The target, a CheW-like domain-containing protein from Halodesulfovibrio: MLTQTSSQAFKKIFTFSAGSETFGLPLHLLHEVIYPEHITRVPKAPSFMAGILTYGSETISVLDISKKLCLAAPSIRVHHPAIIINTSIEGKITQLALLVERFGKIVQYKSSEVMKRKNIPFNSSTAKSTATGQPSASYIQSREAIRKFVSEELYRAGVRIRLLNETTLFSLDELT

The starting design, a 72-residue minibinder: MSRRSRSALERLLDPPLNMFGKIMAGWLLKEAREAYARTGSERDRRKIEIIEKKFAREGITYRQLLELVERV

Predicted complex (target, then binder):
């Protein structure tokens, strides 16, 4: 029996924004979107770890996606959404919160609609490095993060959606 | 657990910790120990006590957490 949910015919993602970019992750990771009132900071943790919060019956970690991807930091204060995901890390289902600028939407696409990482001119869409403040170093760090964590790209209604590789991004080595 | 002095840290750590929750709590312990070494304050000593009791309750050793935290 062939269905629209066939793993080879159609794929579903949820999208979100960070650093003026749009990203996607597989829909099956998505559990809930919340707006946390307080995140407890952990000063000794890497800067991309925003802290910890209590969610449901657990205390979970909060990953700042913009900082992990070396994107321009929004001037925040925020009431930014946190996307609660369930992902596999080291063979264990692990719940994380992803702090993003905005939750986007659910998108369905076919594998034939994507461009692979090696063939994507990531840097050409914003070819000018920001020569201000964080000129080449900031641009280089962001380019390296995108090359490491974005596996494919997809376009919908003129918007580029960068598909994150969750296995690479949510690994013990990358989050410690 | 003190009935009135239940701190924000005690409440934060009351639920079970998943893998990264344990790692983050390990970094909190490291910070508290460093602060106590500088200040000697009862406030910092109590933070250490709260976190260590949580680790004991969950069967976590500090050495195991340091190994995870310092792998990268």
């Amino acid at each position: 029996m062939l269905t629209q949910t066939s793993s080879q015919a159609f794929k579903k993602i949820f999208t979100f924004s960070a650093g003026s970019e749009t990203f996607g992750l597989p829909l099956h990771l998505l559990h809930e979107v919340i707006y946390p009132e307080h995140i407890t900071r952990v000063p000794k943790a890497p800067s991309f770890m925003a802290g910890i919060l209590t969610y449901g019956s657990e205390t979970i970690s909060v990953l700042d996606i913009s900082k992990k991807l070396c994107l321009a930091a929004p001037s925040i204060r925020v009431h930014h959404p946190a996307i609660i995901i369930n992902t596999s890390i080291e063979g264990k289902i692990t719940q994380l919160a992803l702090l993003v600028e905005r939750f986007g939407k659910i998108v369905q696409y076919k594998s034939s609609e994507v461009m692979k990482r090696k063939n994507i001119p990531f840097n050409s869409s914003t070819a000018k490095s920001t020569a201000t403040g964080q000129p080449s170093a900031s641009y280089i760090q962001s380019r390296e993060a995108i090359r490491k964590f974005v596996s494919e790209e997809l376009y919908r209604a003129g918007v580029r959606i960068r598909l994150l590789n969750e296995t690479t991004l949510f690994s013990l080595d990358e989050l410690t | 657990m003190s009935r009135r002095s239940r701190s924000a840290l005690e409440r934060l750590l009351d639920p079970p910790l998943n893998m990264f929750g344990k790692i983050m709590a390990g970094w909190l312990l490291k910070e508290a120990r460093e602060a106590y070494a500088r200040t000697g304050s009862e406030r910092d000593r109590r933070k250490i006590e709260i976190i260590e009791k949580k680790f004991a309750r969950e069967g976590i050793t500090y050495r195991q957490l340091l190994e995870l935290v310092e792998r990268v």

The site was a largely hydrophobic surface of strands, loops and a helix near the target's C-terminus. The binder's second helix lay across it, setting Phe20 among target residues including Leu96 and Leu175, and Met24 against the target's Val42, Met49 and Ile52. Farther along, that helix met the target loop carrying Pro43 and Lys44, while the binder's first helix and the following loop reached the target strand around Thr59. All structures and outcomes here are computed predictions, with no binding experiments behind them.

Each variant was compared with the reference, the best design up to that point, and its mutations were kept only if it did better.

M19E was predicted to be unfavorable. In the binder's second helix, Met19 had rested against the target's Ile89, and with glutamate there the binder had no reliable placement. A charge was probably a poor partner for that hydrocarbon side chain.

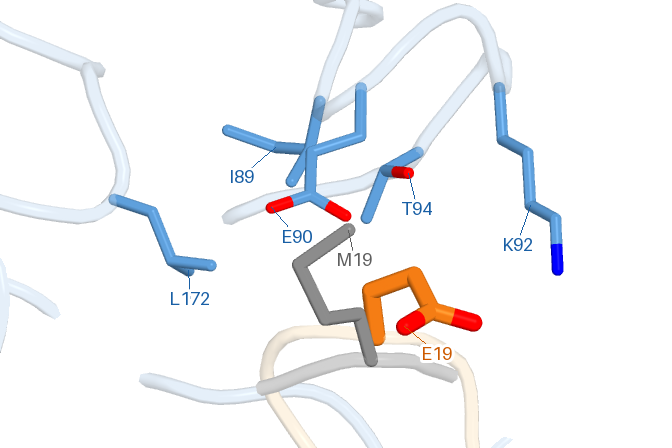
M19E near target Ile89, Glu90 and Lys92, with the old side chain gray, the new one orange and target residues blue. Each close-up shows one of several predicted models, with close polar atoms joined by dashes; only those that persist from model to model count as bonds in the text.

The E31D variant was expected to be better able to bind, and it became the reference. The shorter acid, also in the second helix, kept glutamate's contacts with the target's Pro43 and Lys44, and the binder's Lys30 now touched Lys44 too. Aspartate may have fitted this loop more snugly while keeping a negative charge near the target lysine.

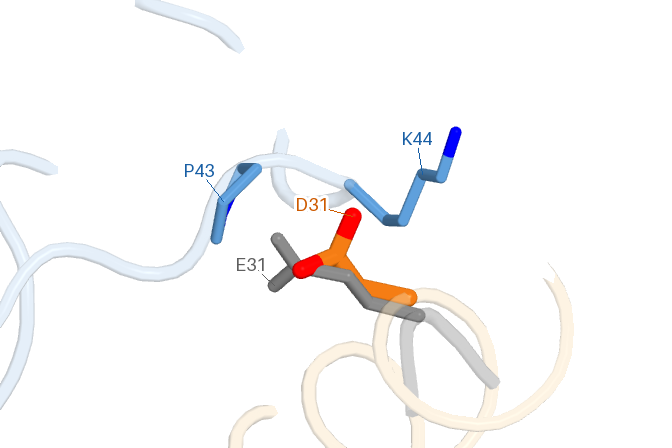
E31D beside target Pro43 and Lys44.

The M19P change seemed to hurt badly in the model. Methionine's contact with target Ile89 gave way to a complex too uncertain to interpret. Proline can distort a helix and, like glutamate, lacks methionine's long nonpolar reach.

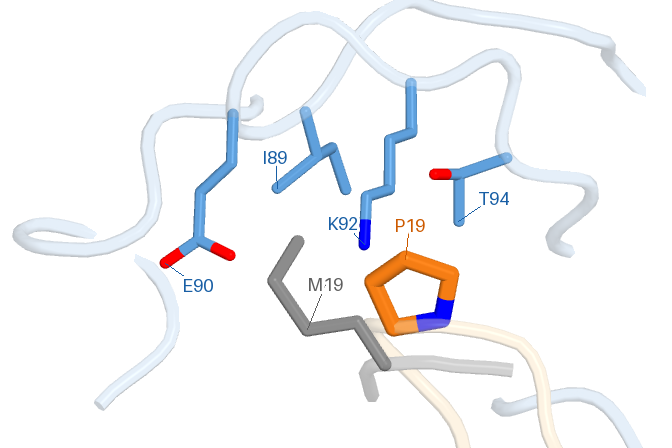
M19P with target Ile89, Glu90, Lys92 and Thr94.

Set against the reference, L28A was judged worse in predicted binding. Leucine had reached from the second helix to the target's Val42, which alanine only grazed. The binder's Phe20 also traded target Leu172 for Met49, and its Lys30 left target Lys44. A methyl group was probably too small to fill the space.

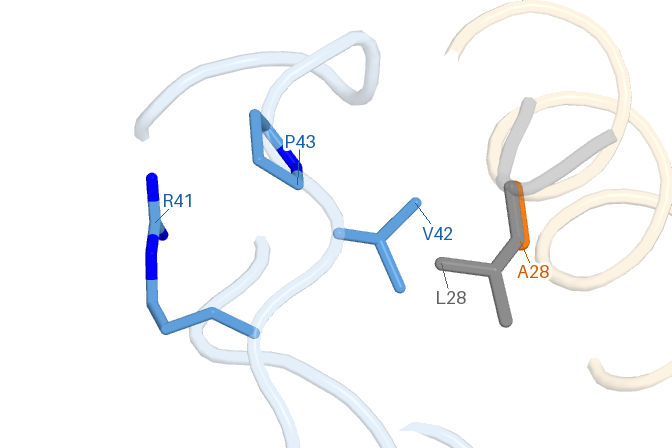
L28A facing target Arg41, Val42 and Pro43.

In brief, the prediction for G21Y was much worse. Gly21, in the second helix, had lightly brushed the target's Thr59 and Ser61. With tyrosine, no convincing complex emerged, suggesting too little room for a ring between helix and strand.

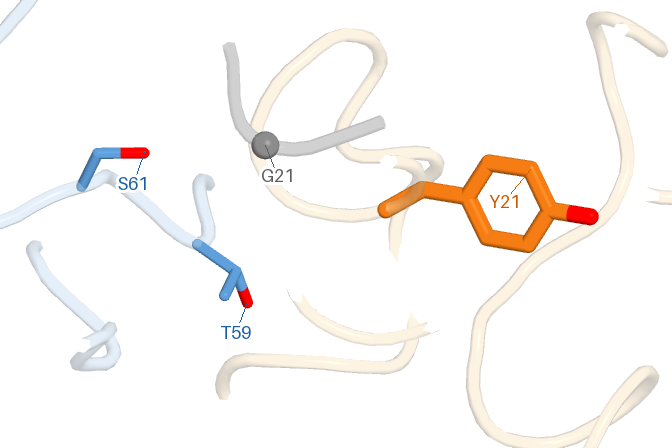
G21Y laid onto the earlier design's pose, beside target Thr59 and Ser61.

The D31Y variant's computed affinity fell sharply. Aspartate had nestled against the target's Pro43 and Lys44, whereas tyrosine left the binder's position unresolved. Added bulk, lost charge or both could have been responsible.

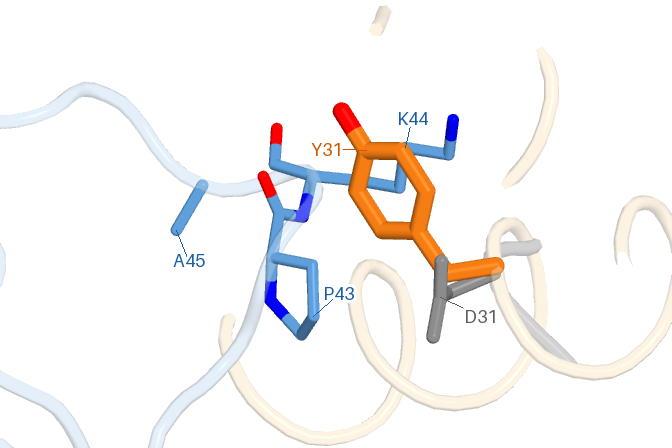
D31Y overlaid on the earlier design's pose, with target Pro43, Lys44 and Ala45.

P15G came out as unfavorable in the prediction. Pro15, in the loop between the binder's first two helices, had leaned on the target's Glu58, while glycine only skimmed target Ser57 and Thr59. Removing the ring cost packing and may have loosened the loop.

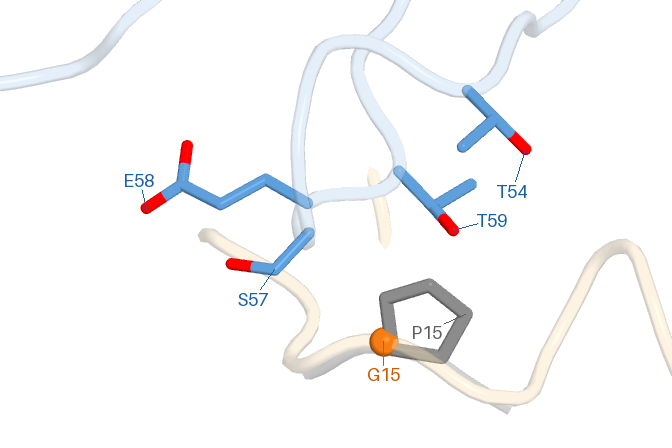
P15G near target Thr54, Ser57, Glu58 and Thr59.

P16N was predicted to leave the binder far less able to bind. The backbone of this loop proline had hydrogen-bonded to the backbone of target Thr59, and the variant could not be placed with confidence. Asparagine can make that bond too, so proline's contribution was probably to hold the backbone in shape.

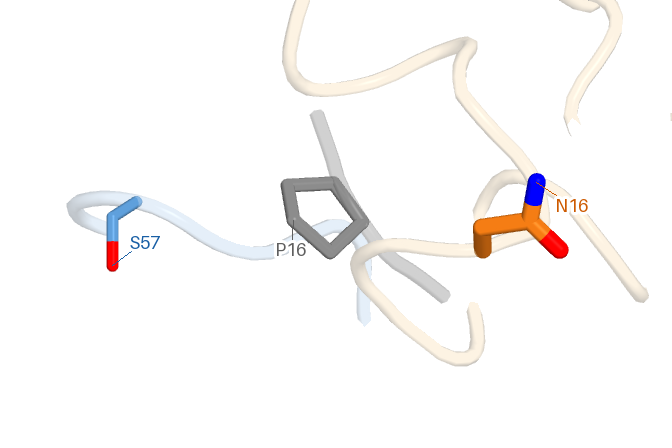
P16N laid onto the earlier design's pose, near target Ser57.

The I23M change appeared to hurt modelled binding. Isoleucine in the second helix had touched the target's Thr176, and methionine reached both Thr176 and Leu172. However, the binder's Phe20 and Trp27 both lost contact with Thr176, so the longer side chain may have gained ground at its neighbors' expense.

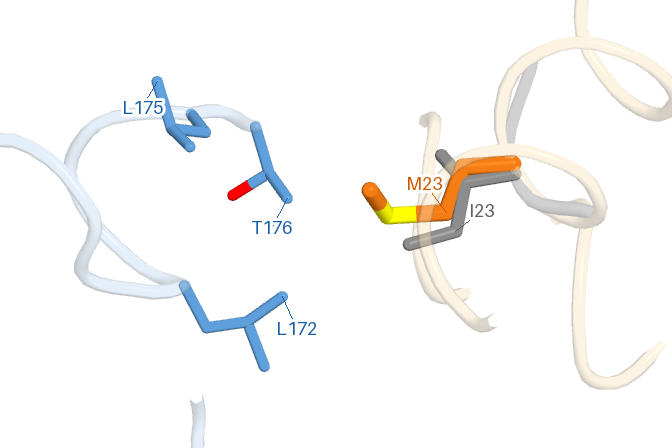
I23M beside target Leu172, Leu175 and Thr176.

Compared with the reference, P15V was computed to bind less well. Valine kept proline's contact with target Glu58 and added Thr54, Ser57 and Thr59, so the contacts alone did not explain the result. Since glycine had also fallen short, proline's rigidity was the likelier asset.

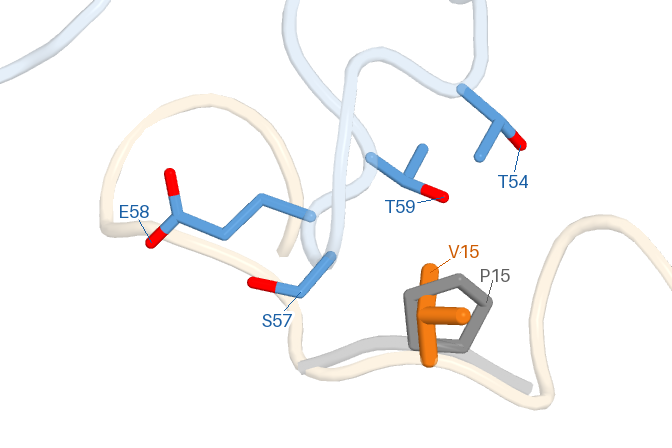
P15V among target Thr54, Ser57, Glu58 and Thr59.

The computed verdict on R11Q+G21T was much better, and the pair entered the reference. In the first helix, Arg11 had scarcely reached the target's Thr54. Glutamine hydrogen-bonded to target Thr40 and Thr54, lay against Ile52 and made a backbone hydrogen bond with Thr59. Where glycine had made only glancing contact, the binder's Thr21 settled against target Thr59 and Ile60, with a backbone hydrogen bond to Ser61.

Nearby, the binder's Asn18, Met19 and Phe20 picked up target Thr94, Leu172 and Thr87, respectively, while its Leu12 gave up Thr40, Leu53 and the bond to Thr59. Neutral polar side chains plausibly suited this hydroxyl-rich surface, but neither mutation was tested alone, so the credit belongs to the pair.

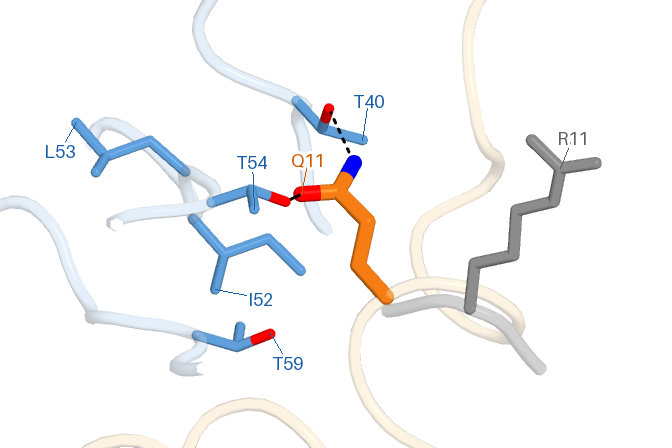
R11Q with target Thr40, Ile52, Thr54 and Thr59, the old binder laid onto the new pose.

With E34N, predicted affinity decreased. Glu34, in the second helix, had formed a salt bridge with the target's Lys44, but asparagine found no lasting partner. A salt bridge that the binder's Asp31 was by then making to the same lysine also vanished, suggesting that the two acids held it together.

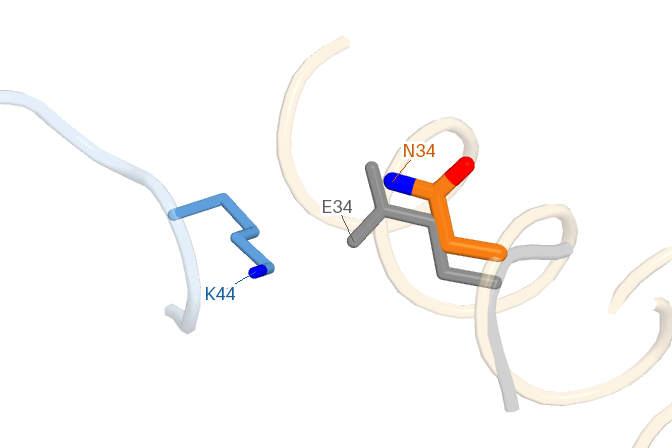
E34N and target Lys44.

M24W+R71N was modelled as strongly unfavorable. Met24 had fitted among the target's Val42, Met49, Gly51 and Ile52. Arg71, in the binder's fourth helix, had touched target Leu172, hydrogen-bonded to Thr176 and formed a salt bridge with Asp173. The variant gave no dependable bound structure. Tryptophan may have crowded the hydrophobic patch, or the short, neutral asparagine may have failed to replace arginine, but the effects could not be separated.

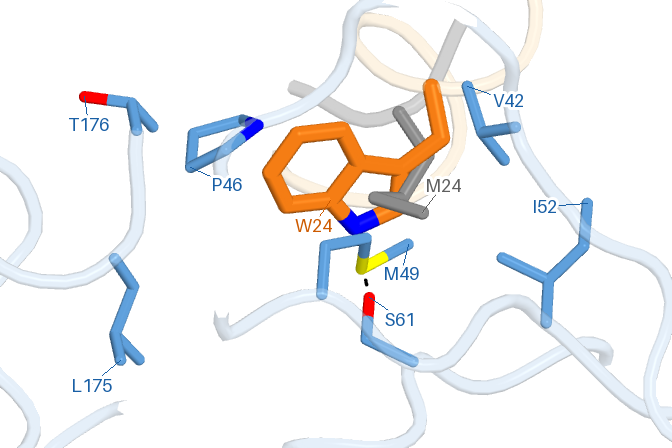
M24W among target Val42, Pro46, Met49 and Ile52.

The Q11N+R71Y variant was expected to bind far more weakly. Asparagine, one carbon shorter than glutamine, lost its hydrogen bonds and hardly reached target Thr54. Tyrosine made no stable contact where arginine had engaged target Leu172, Asp173 and Thr176. The binder shifted, with its Leu12 regaining earlier contacts and its Phe20 losing a backbone hydrogen bond to target Ser61. Either mutation, or both, could have caused the decline.

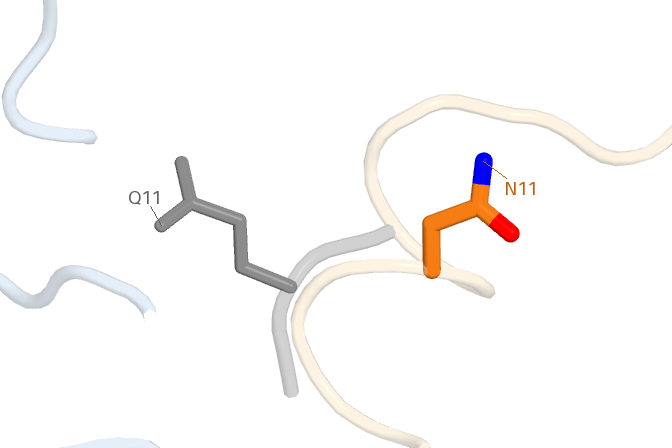
Q11N, with the old binder laid onto the new pose and no target residue near enough to draw.

The S5H+L28W change seemed to do considerable harm to predicted binding. Ser5, in a binder loop, had just grazed target His38, and histidine made no steady contact. Trp28 extended leucine's contact with target Pro43 to Thr40 and Val42, while the binder's Gln11 lost its hold on target Thr40, Ile52 and Thr54. The large ring may have displaced that glutamine, although a role for S5H could not be excluded.

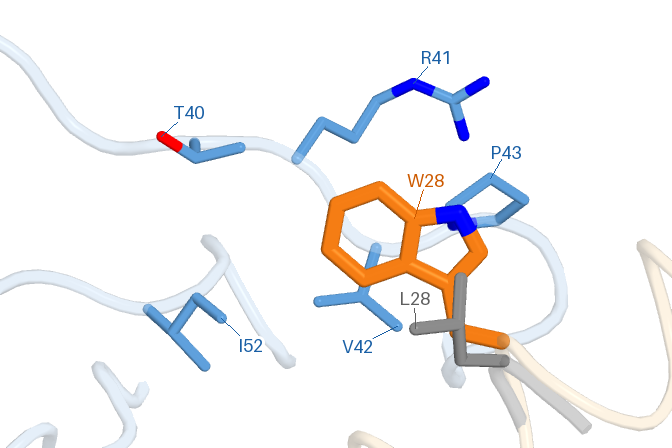
L28W beside target Thr40, Val42, Pro43 and Ile52.

Weighed against the reference, W27F was judged better in predicted binding and was kept. In the second helix, phenylalanine preserved tryptophan's contacts with target Lys44, Ala45, Pro46 and Thr176, giving up Met49. The binder's Phe20 gained target Phe170, while its Met19 lost target Leu172. The smaller ring may have let the helix seat more comfortably, though the contacts did not establish why.

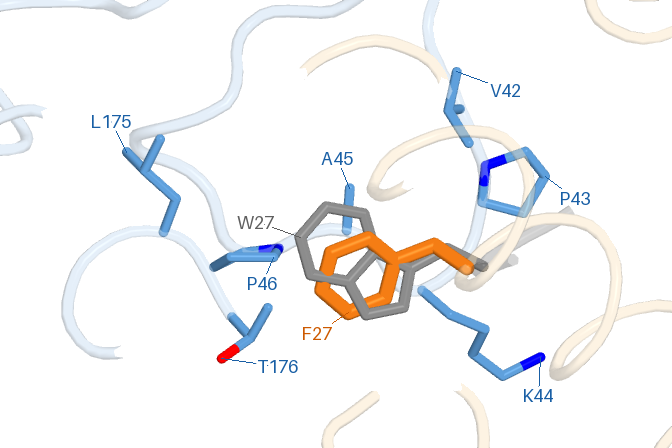
W27F with target Lys44, Ala45, Pro46 and Thr176.

The best design overall carried R11Q+G21T+W27F+E31D and was predicted to bind far better than the start, with a confidently modelled interface.

Its sequence: MSRRSRSALEQLLDPPLNMFTKIMAGFLLKDAREAYARTGSERDRRKIEIIEKKFAREGITYRQLLELVERV

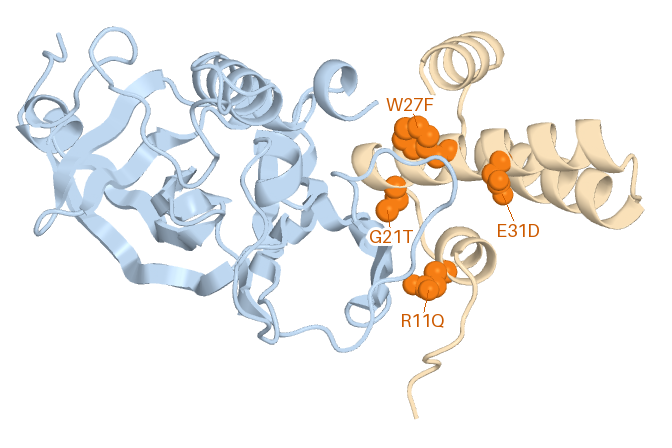
The whole final complex, with the target pale blue, the binder pale orange and side chains that differ from the start shown as orange spheres.

For this target, the predictions favored a hydrophobic helix face with carefully sized side chains. The binder's Phe20 and Met24 formed its center, with Met19 against target Ile89, isoleucine preferred to methionine at 23, phenylalanine to tryptophan at 27, and leucine to alanine at 28. Around that face they favored matched polar groups: Gln11 and Thr21 together for the target's threonine-rich surface, Asp31 and Glu34 for target Lys44, and probably Arg71 for target Asp173, though that arginine was never changed alone. Both binder prolines, at 15 and 16, appeared worth keeping to shape the loop.

The predictions argued against glutamate or proline at binder position 19, tyrosine at 21 or 31, and removing the charge at 34. Tryptophan at 24 or 28 and asparagine at 11 also looked risky, although each was tried only alongside another mutation.